# Side-chain choices in a minibinder for methylmalonyl-CoA epimerase

A surface that mixes charged and oily groups poses a difficult chemical problem: a binder must cover the oily patches without stripping the charges of water and leaving them unpaired. The site considered here, on methylmalonyl-CoA epimerase from a Chloroflexota bacterium, is such a surface. Its strands and loops carry acids, arginines and aromatic rings, and the binder is an 81-residue helical protein.

Target sequence: MKVEKVDHISIAVRDLEAAVERWQAMLGLQVARRYRDEEGEKINVAQFQVGETIIELMEPTSPDSEVQKFLDRRGEGIMLLSLRVEDCKQALQELQGKGAVVIDQEPRRFGEARFGFVHPKSFNGVLLELISGT

Starting binder: QRERNVEVYSRVQERAVEQNMSTREIAQALYDALSEEDRAAYKIKNKDEFVELALLYSKSFFRHGGEAGFLAFLDALKKAN

All structures and effects on binding come from computer modelling, not from measurement. Each candidate makes one change to the current lead, initially the starting binder, and is judged against it.

## Candidate 1: H64F

H64F, in the binder loop after helix 4, is predicted to be deleterious. His64 hydrogen-bonds to target Asp7 and rests against Ile131 and Thr134. Phenylalanine keeps the Ile131 contact and reaches target His8, but loses Thr134 and has no polar group to offer Asp7. Losing that hydrogen bond probably outweighs the new nonpolar surface.

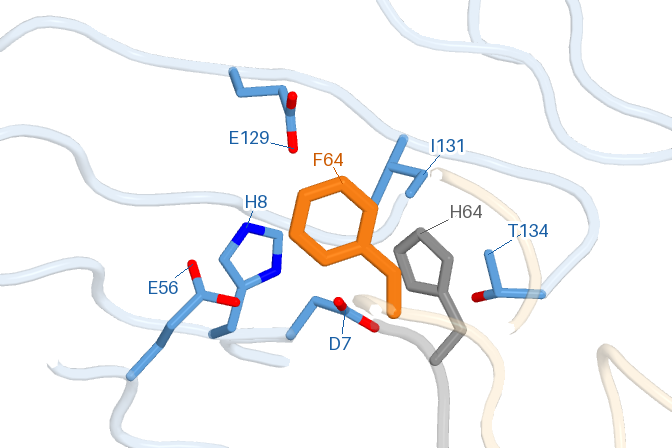
H64F near target Asp7, His8 and Ile131, with the old side chain gray, the new one orange and target residues blue. Only one of the repeated predictions is pictured each time, with dashes for its possible hydrogen bonds; the text goes by what most predictions agree on, which may be fewer bonds.

## Candidate 2: T23A

With T23A, in helix 2, computed binding goes up. Alanine gives up the threonine's contacts with target Tyr35 and Asp37 but preserves the backbone-to-backbone hydrogen bond with Arg36.

Elsewhere, binder Arg63, His64 and Phe73 gain contacts with target Glu56, Phe115 and Phe110, respectively, while contacts with target Gly111 and Thr134 lapse. The smaller side chain may let the binder settle more favorably. This candidate becomes the current lead.

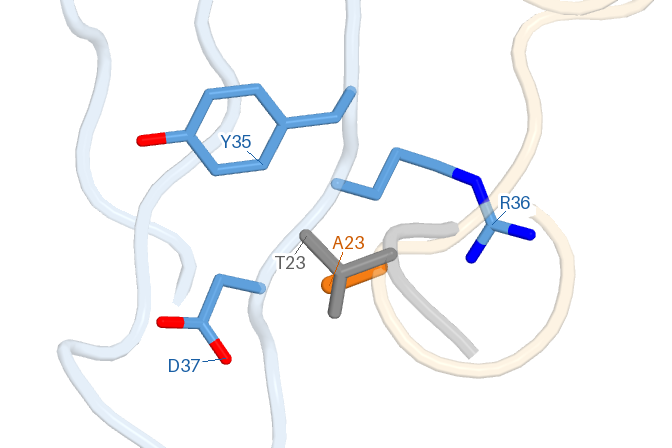
T23A beside target Tyr35, Arg36 and Asp37.

## Candidate 3: H64F

When H64F is made alongside T23A, predicted affinity falls sharply. In the current lead, His64 lies against target Phe115, Glu129 and Ile131 and hydrogen-bonds to Glu129. With phenylalanine, the model cannot place the binder reliably. The histidine's acidic partner has changed, but the likely difficulty is the same: a hydrocarbon ring cannot replace its hydrogen bond.

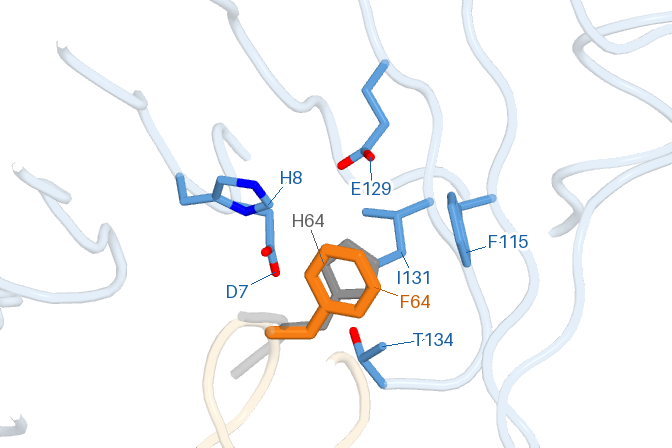
H64F with target Phe115, Glu129 and Ile131.

## Candidate 4: A16I

A16I, in helix 1, is predicted to be strongly deleterious. Ala16 only grazes target Arg34, and the isoleucine version has no dependable binding arrangement. A bulky, branched side chain may crowd the interface or the binder's own fold, although no clash can be identified from so uncertain a model.

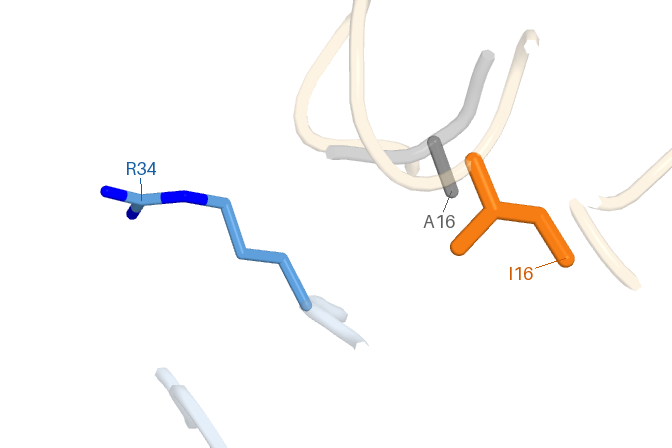
A16I next to target Arg34.

## Candidate 5: Q13E

Computed binding drops steeply with Q13E, also in helix 1. Gln13 lies against target Arg33, so glutamate might seem to offer a salt bridge, yet the binder's placement becomes uncertain. One possible reason is that a carboxylate costs more to dehydrate than a neutral amide and cannot donate hydrogen bonds.

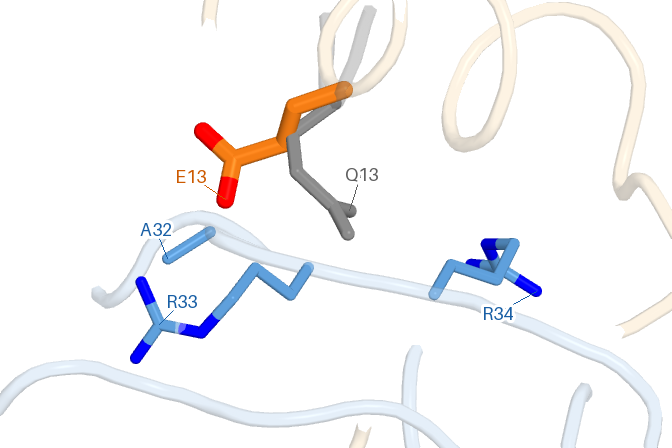
Q13E near target Ala32, Arg33 and Arg34.

## Candidate 6: E49A

E49A, in helix 4, brings a large fall in predicted affinity. Neither side chain touches the target consistently. Even so, binder Arg63 loses its hydrogen bond to target Ser10, and His64 loses contact with target Phe115. The effect appears indirect, and the contacts do not reveal how it travels.

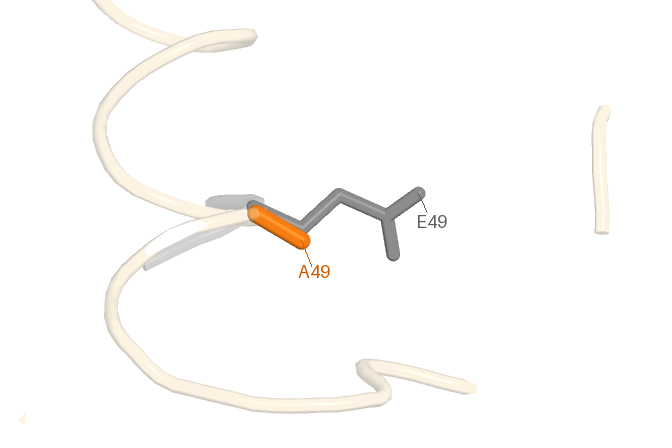
E49A, with no target residue near enough to draw.

## Candidate 7: H64Y

Computed binding goes down with H64Y. Tyrosine abandons the histidine's partners, target Phe115, Glu129 and Ile131, to touch His8 and hydrogen-bond to Glu56. The binder shifts and makes some new contacts, but loses those of Phe62 with target Tyr35, Arg63 with Ser10, and Phe73 with Phe110. Together with the phenylalanine results, this suggests that the position needs a ring that is compact as well as polar.

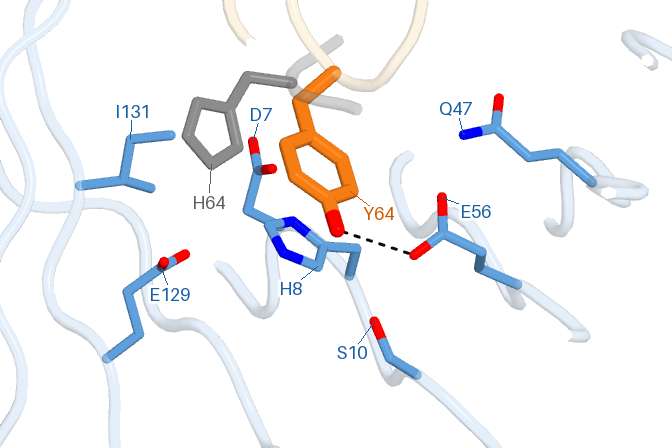
H64Y among target His8, Glu56, Glu129 and Ile131.

## Candidate 8: F61I

The change F61I, in helix 4, is predicted to be highly deleterious. Phe61 merely brushes target Phe110, and isoleucine makes no lasting contact with the target. As with E49A, binder Arg63 parts from target Ser10 and His64 from Phe115. The aromatic ring may help hold the end of this helix in position.

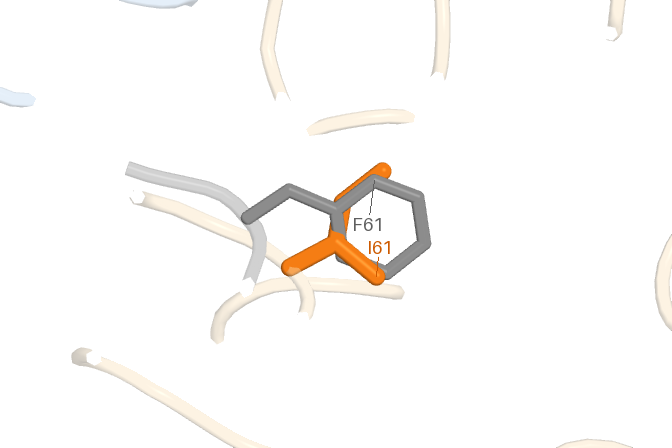
F61I, with no target residue close enough to show.

## Candidate 9: L55M

L55M, in helix 4, is predicted to be neutral. Leucine hardly reaches target Glu39, whereas the longer, flexible methionine rests against it. A nonpolar chain probably gains little from touching an acidic loop residue, and the current lead keeps Leu55.

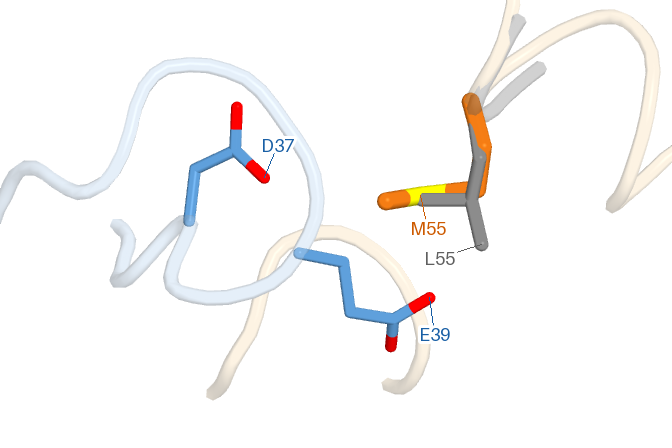
L55M beside target Asp37 and Glu39.

## Candidate 10: V8I

Predicted affinity rises markedly with V8I, in helix 1. Neither valine nor isoleucine stays in contact with the target. However, binder Gln13 gains a hydrogen bond to the backbone of target Arg34, and binder Ala76 meets target Phe110 as Ser60 leaves it.

The added methylene group may adjust how the binder's helices fit together, though the contacts do not establish this. The current lead now carries both T23A and V8I.

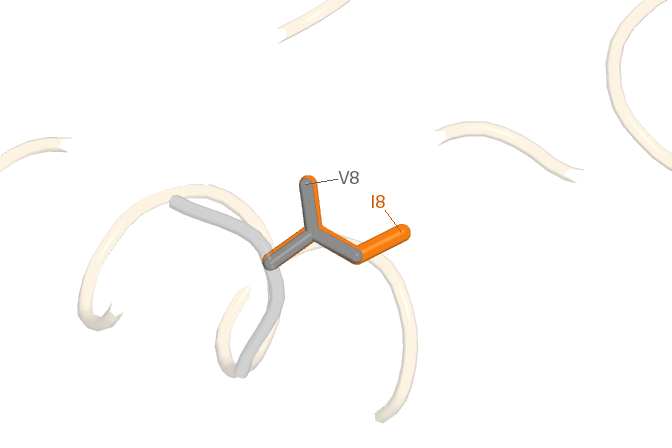
V8I, with no target residue within drawing range.

## Candidate 11: R63H

R63H, at the end of helix 4, sends computed binding far down. Arg63 forms salt bridges with target Glu41 and Glu56, lies against Tyr35, hydrogen-bonds to Ser10 and makes a backbone hydrogen bond to His8.

Histidine hydrogen-bonds to Tyr35 and both glutamates, but the salt bridges and the bonds to Ser10 and His8 disappear. Binder Gly65 also loses its backbone bond to target Asp7. A shorter, mostly neutral side chain seems a poor answer to two negative charges.

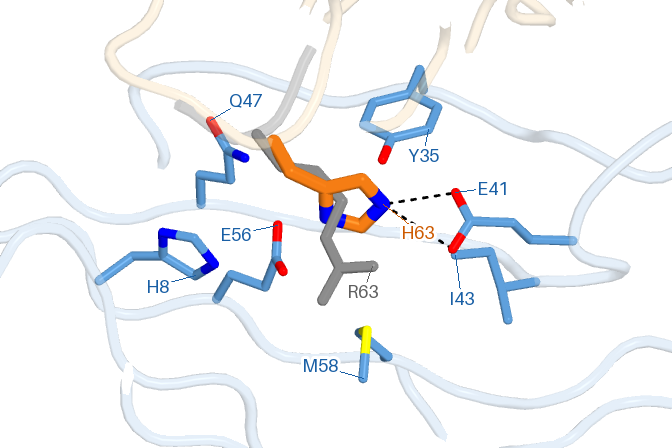
R63H with target Tyr35, Glu41 and Glu56.

## Candidate 12: R63Q

Predicted affinity falls a long way with R63Q. Of the arginine's partners, glutamine retains only target Glu56, through a hydrogen bond and direct contact. The Gly65 bond to target Asp7 is lost again, and new contacts with Asp37 and Phe110 evidently do not compensate. Both replacements point to a need for arginine's reach and positive charge.

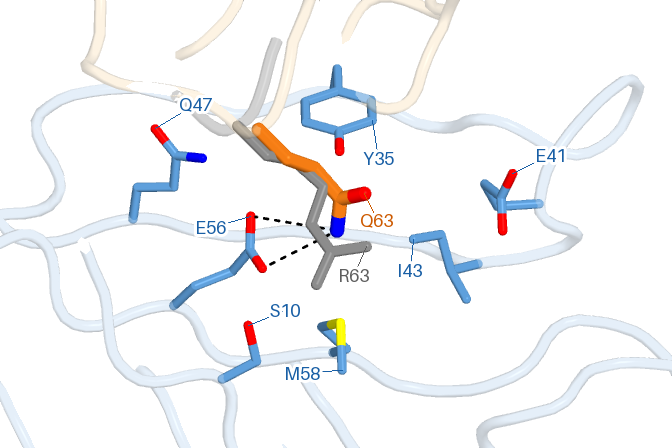
R63Q near target Ser10, Glu41 and Glu56.

## Candidate 13: N20E

N20E, in the loop between helices 1 and 2, is predicted to be deleterious. Asn20 hydrogen-bonds to target Arg34 and lies against both Arg34 and Arg36. Glutamate forms a salt bridge with Arg34 and keeps the backbone hydrogen bond to Arg36, but no longer rests against that second arginine. It also approaches target Glu17, whose like charge may offset the new ion pair.

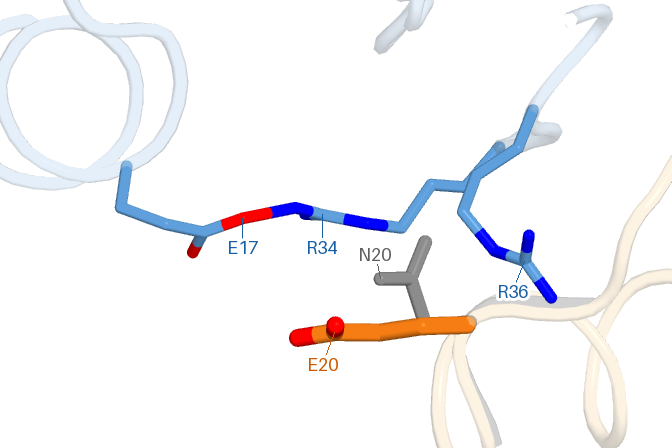
N20E with target Glu17, Arg34 and Arg36.

## Candidate 14: A16L

With A16L, computed binding goes down substantially. Once again, replacing an alanine that just skims target Arg34 leaves the model unable to settle on a complex. Leucine is more helix-friendly than isoleucine and branches farther from the backbone, so their shared bulk is the likelier problem.

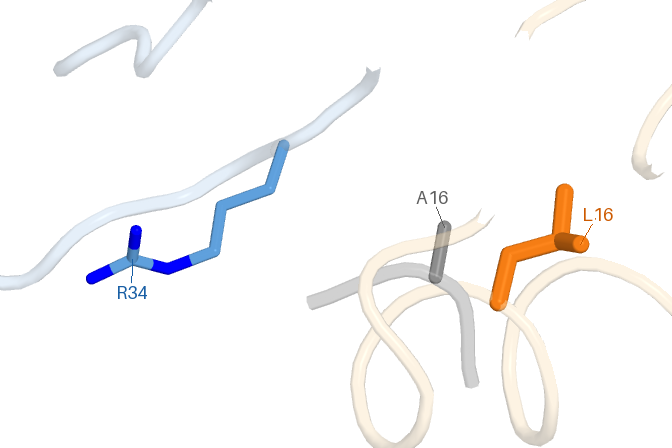
A16L next to target Arg34.

## Candidate 15: N20P

N20P lowers predicted affinity. Proline preserves the backbone hydrogen bond to target Arg36 but loses the asparagine's other contacts with Arg34 and Arg36. Binder Ser22 also comes away from Arg36. Since neither replacement lies against both arginines, asparagine's advantage may be a small, neutral amide that fits the pair.

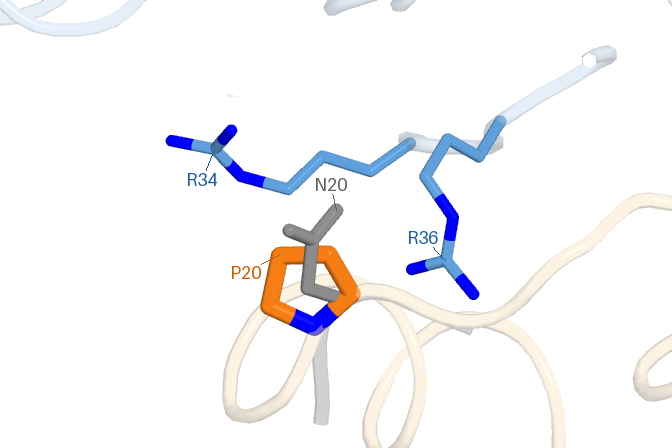
N20P beside target Arg34 and Arg36.

## Candidate 16: Y57E

Y57E, in helix 4, is predicted to be severely deleterious. Both side chains touch target Phe110, but glutamate presents a charged group where tyrosine offers a broad aromatic face, probably a much poorer match for a phenyl ring. Binder Gln13 also loses its hydrogen bond to the backbone of target Arg34.

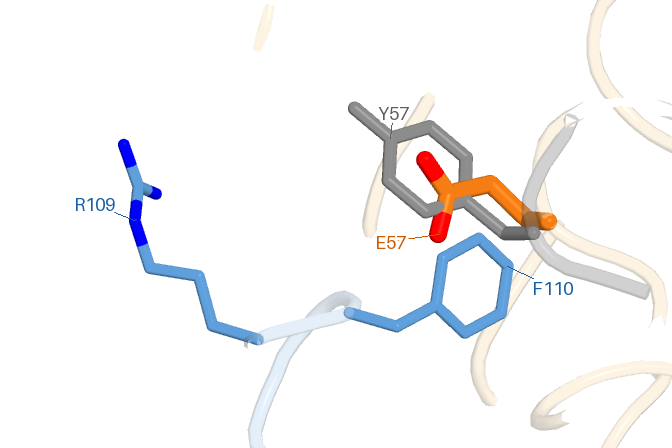
Y57E near target Arg109 and Phe110.

## The resulting design

The best design overall combines V8I and T23A. Its predicted binding is far better than that of the starting binder, and its interface is modelled with confidence.

Final binder: QRERNVEIYSRVQERAVEQNMSAREIAQALYDALSEEDRAAYKIKNKDEFVELALLYSKSFFRHGGEAGFLAFLDALKKAN

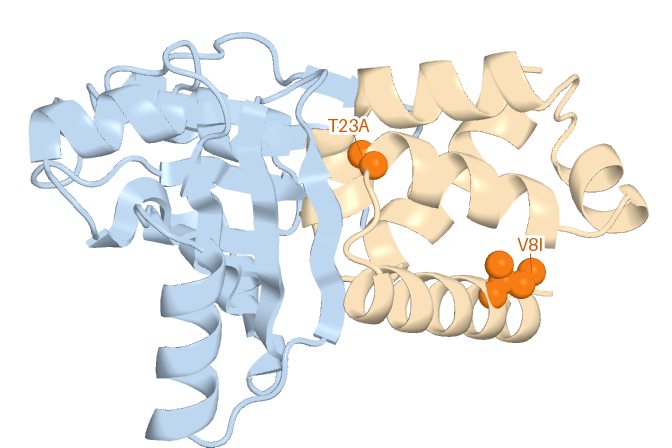
The final complex, with the target pale blue, the binder pale orange and the changed side chains as orange spheres.

## What the predictions favor at this site

At the target's acidic cluster, the predictions favor a long, positive side chain: binder Arg63 pairs with both Glu41 and Glu56. Beside it, the compact, polar His64 bonds to target Glu129 while touching Phe115 and Ile131. Binder Lys59, not varied here, adds a salt bridge to Glu129.

Along the target strand from Arg33 to Arg36, neutral amides are favored at binder positions 13 and 20, and alanine at 16 and 23. Binder Met21 and Ala23 hold target Arg36 backbone to backbone, while the untested Arg24 and Glu25 pair with target Glu39 and Arg36, respectively.

Target Phe110 is met by binder Tyr57, Phe73 and Ala76, with the aromatic ring preferred over an acid at 57. Ile8, Glu49 and Phe61 also matter to the predictions despite little or no direct contact.

The changes to avoid, on this computed evidence, are added bulk at 16, larger rings at 64, loss of the charge at 63, proline at 20, and glutamate at 13, 20 or 57, even where a target arginine lies nearby.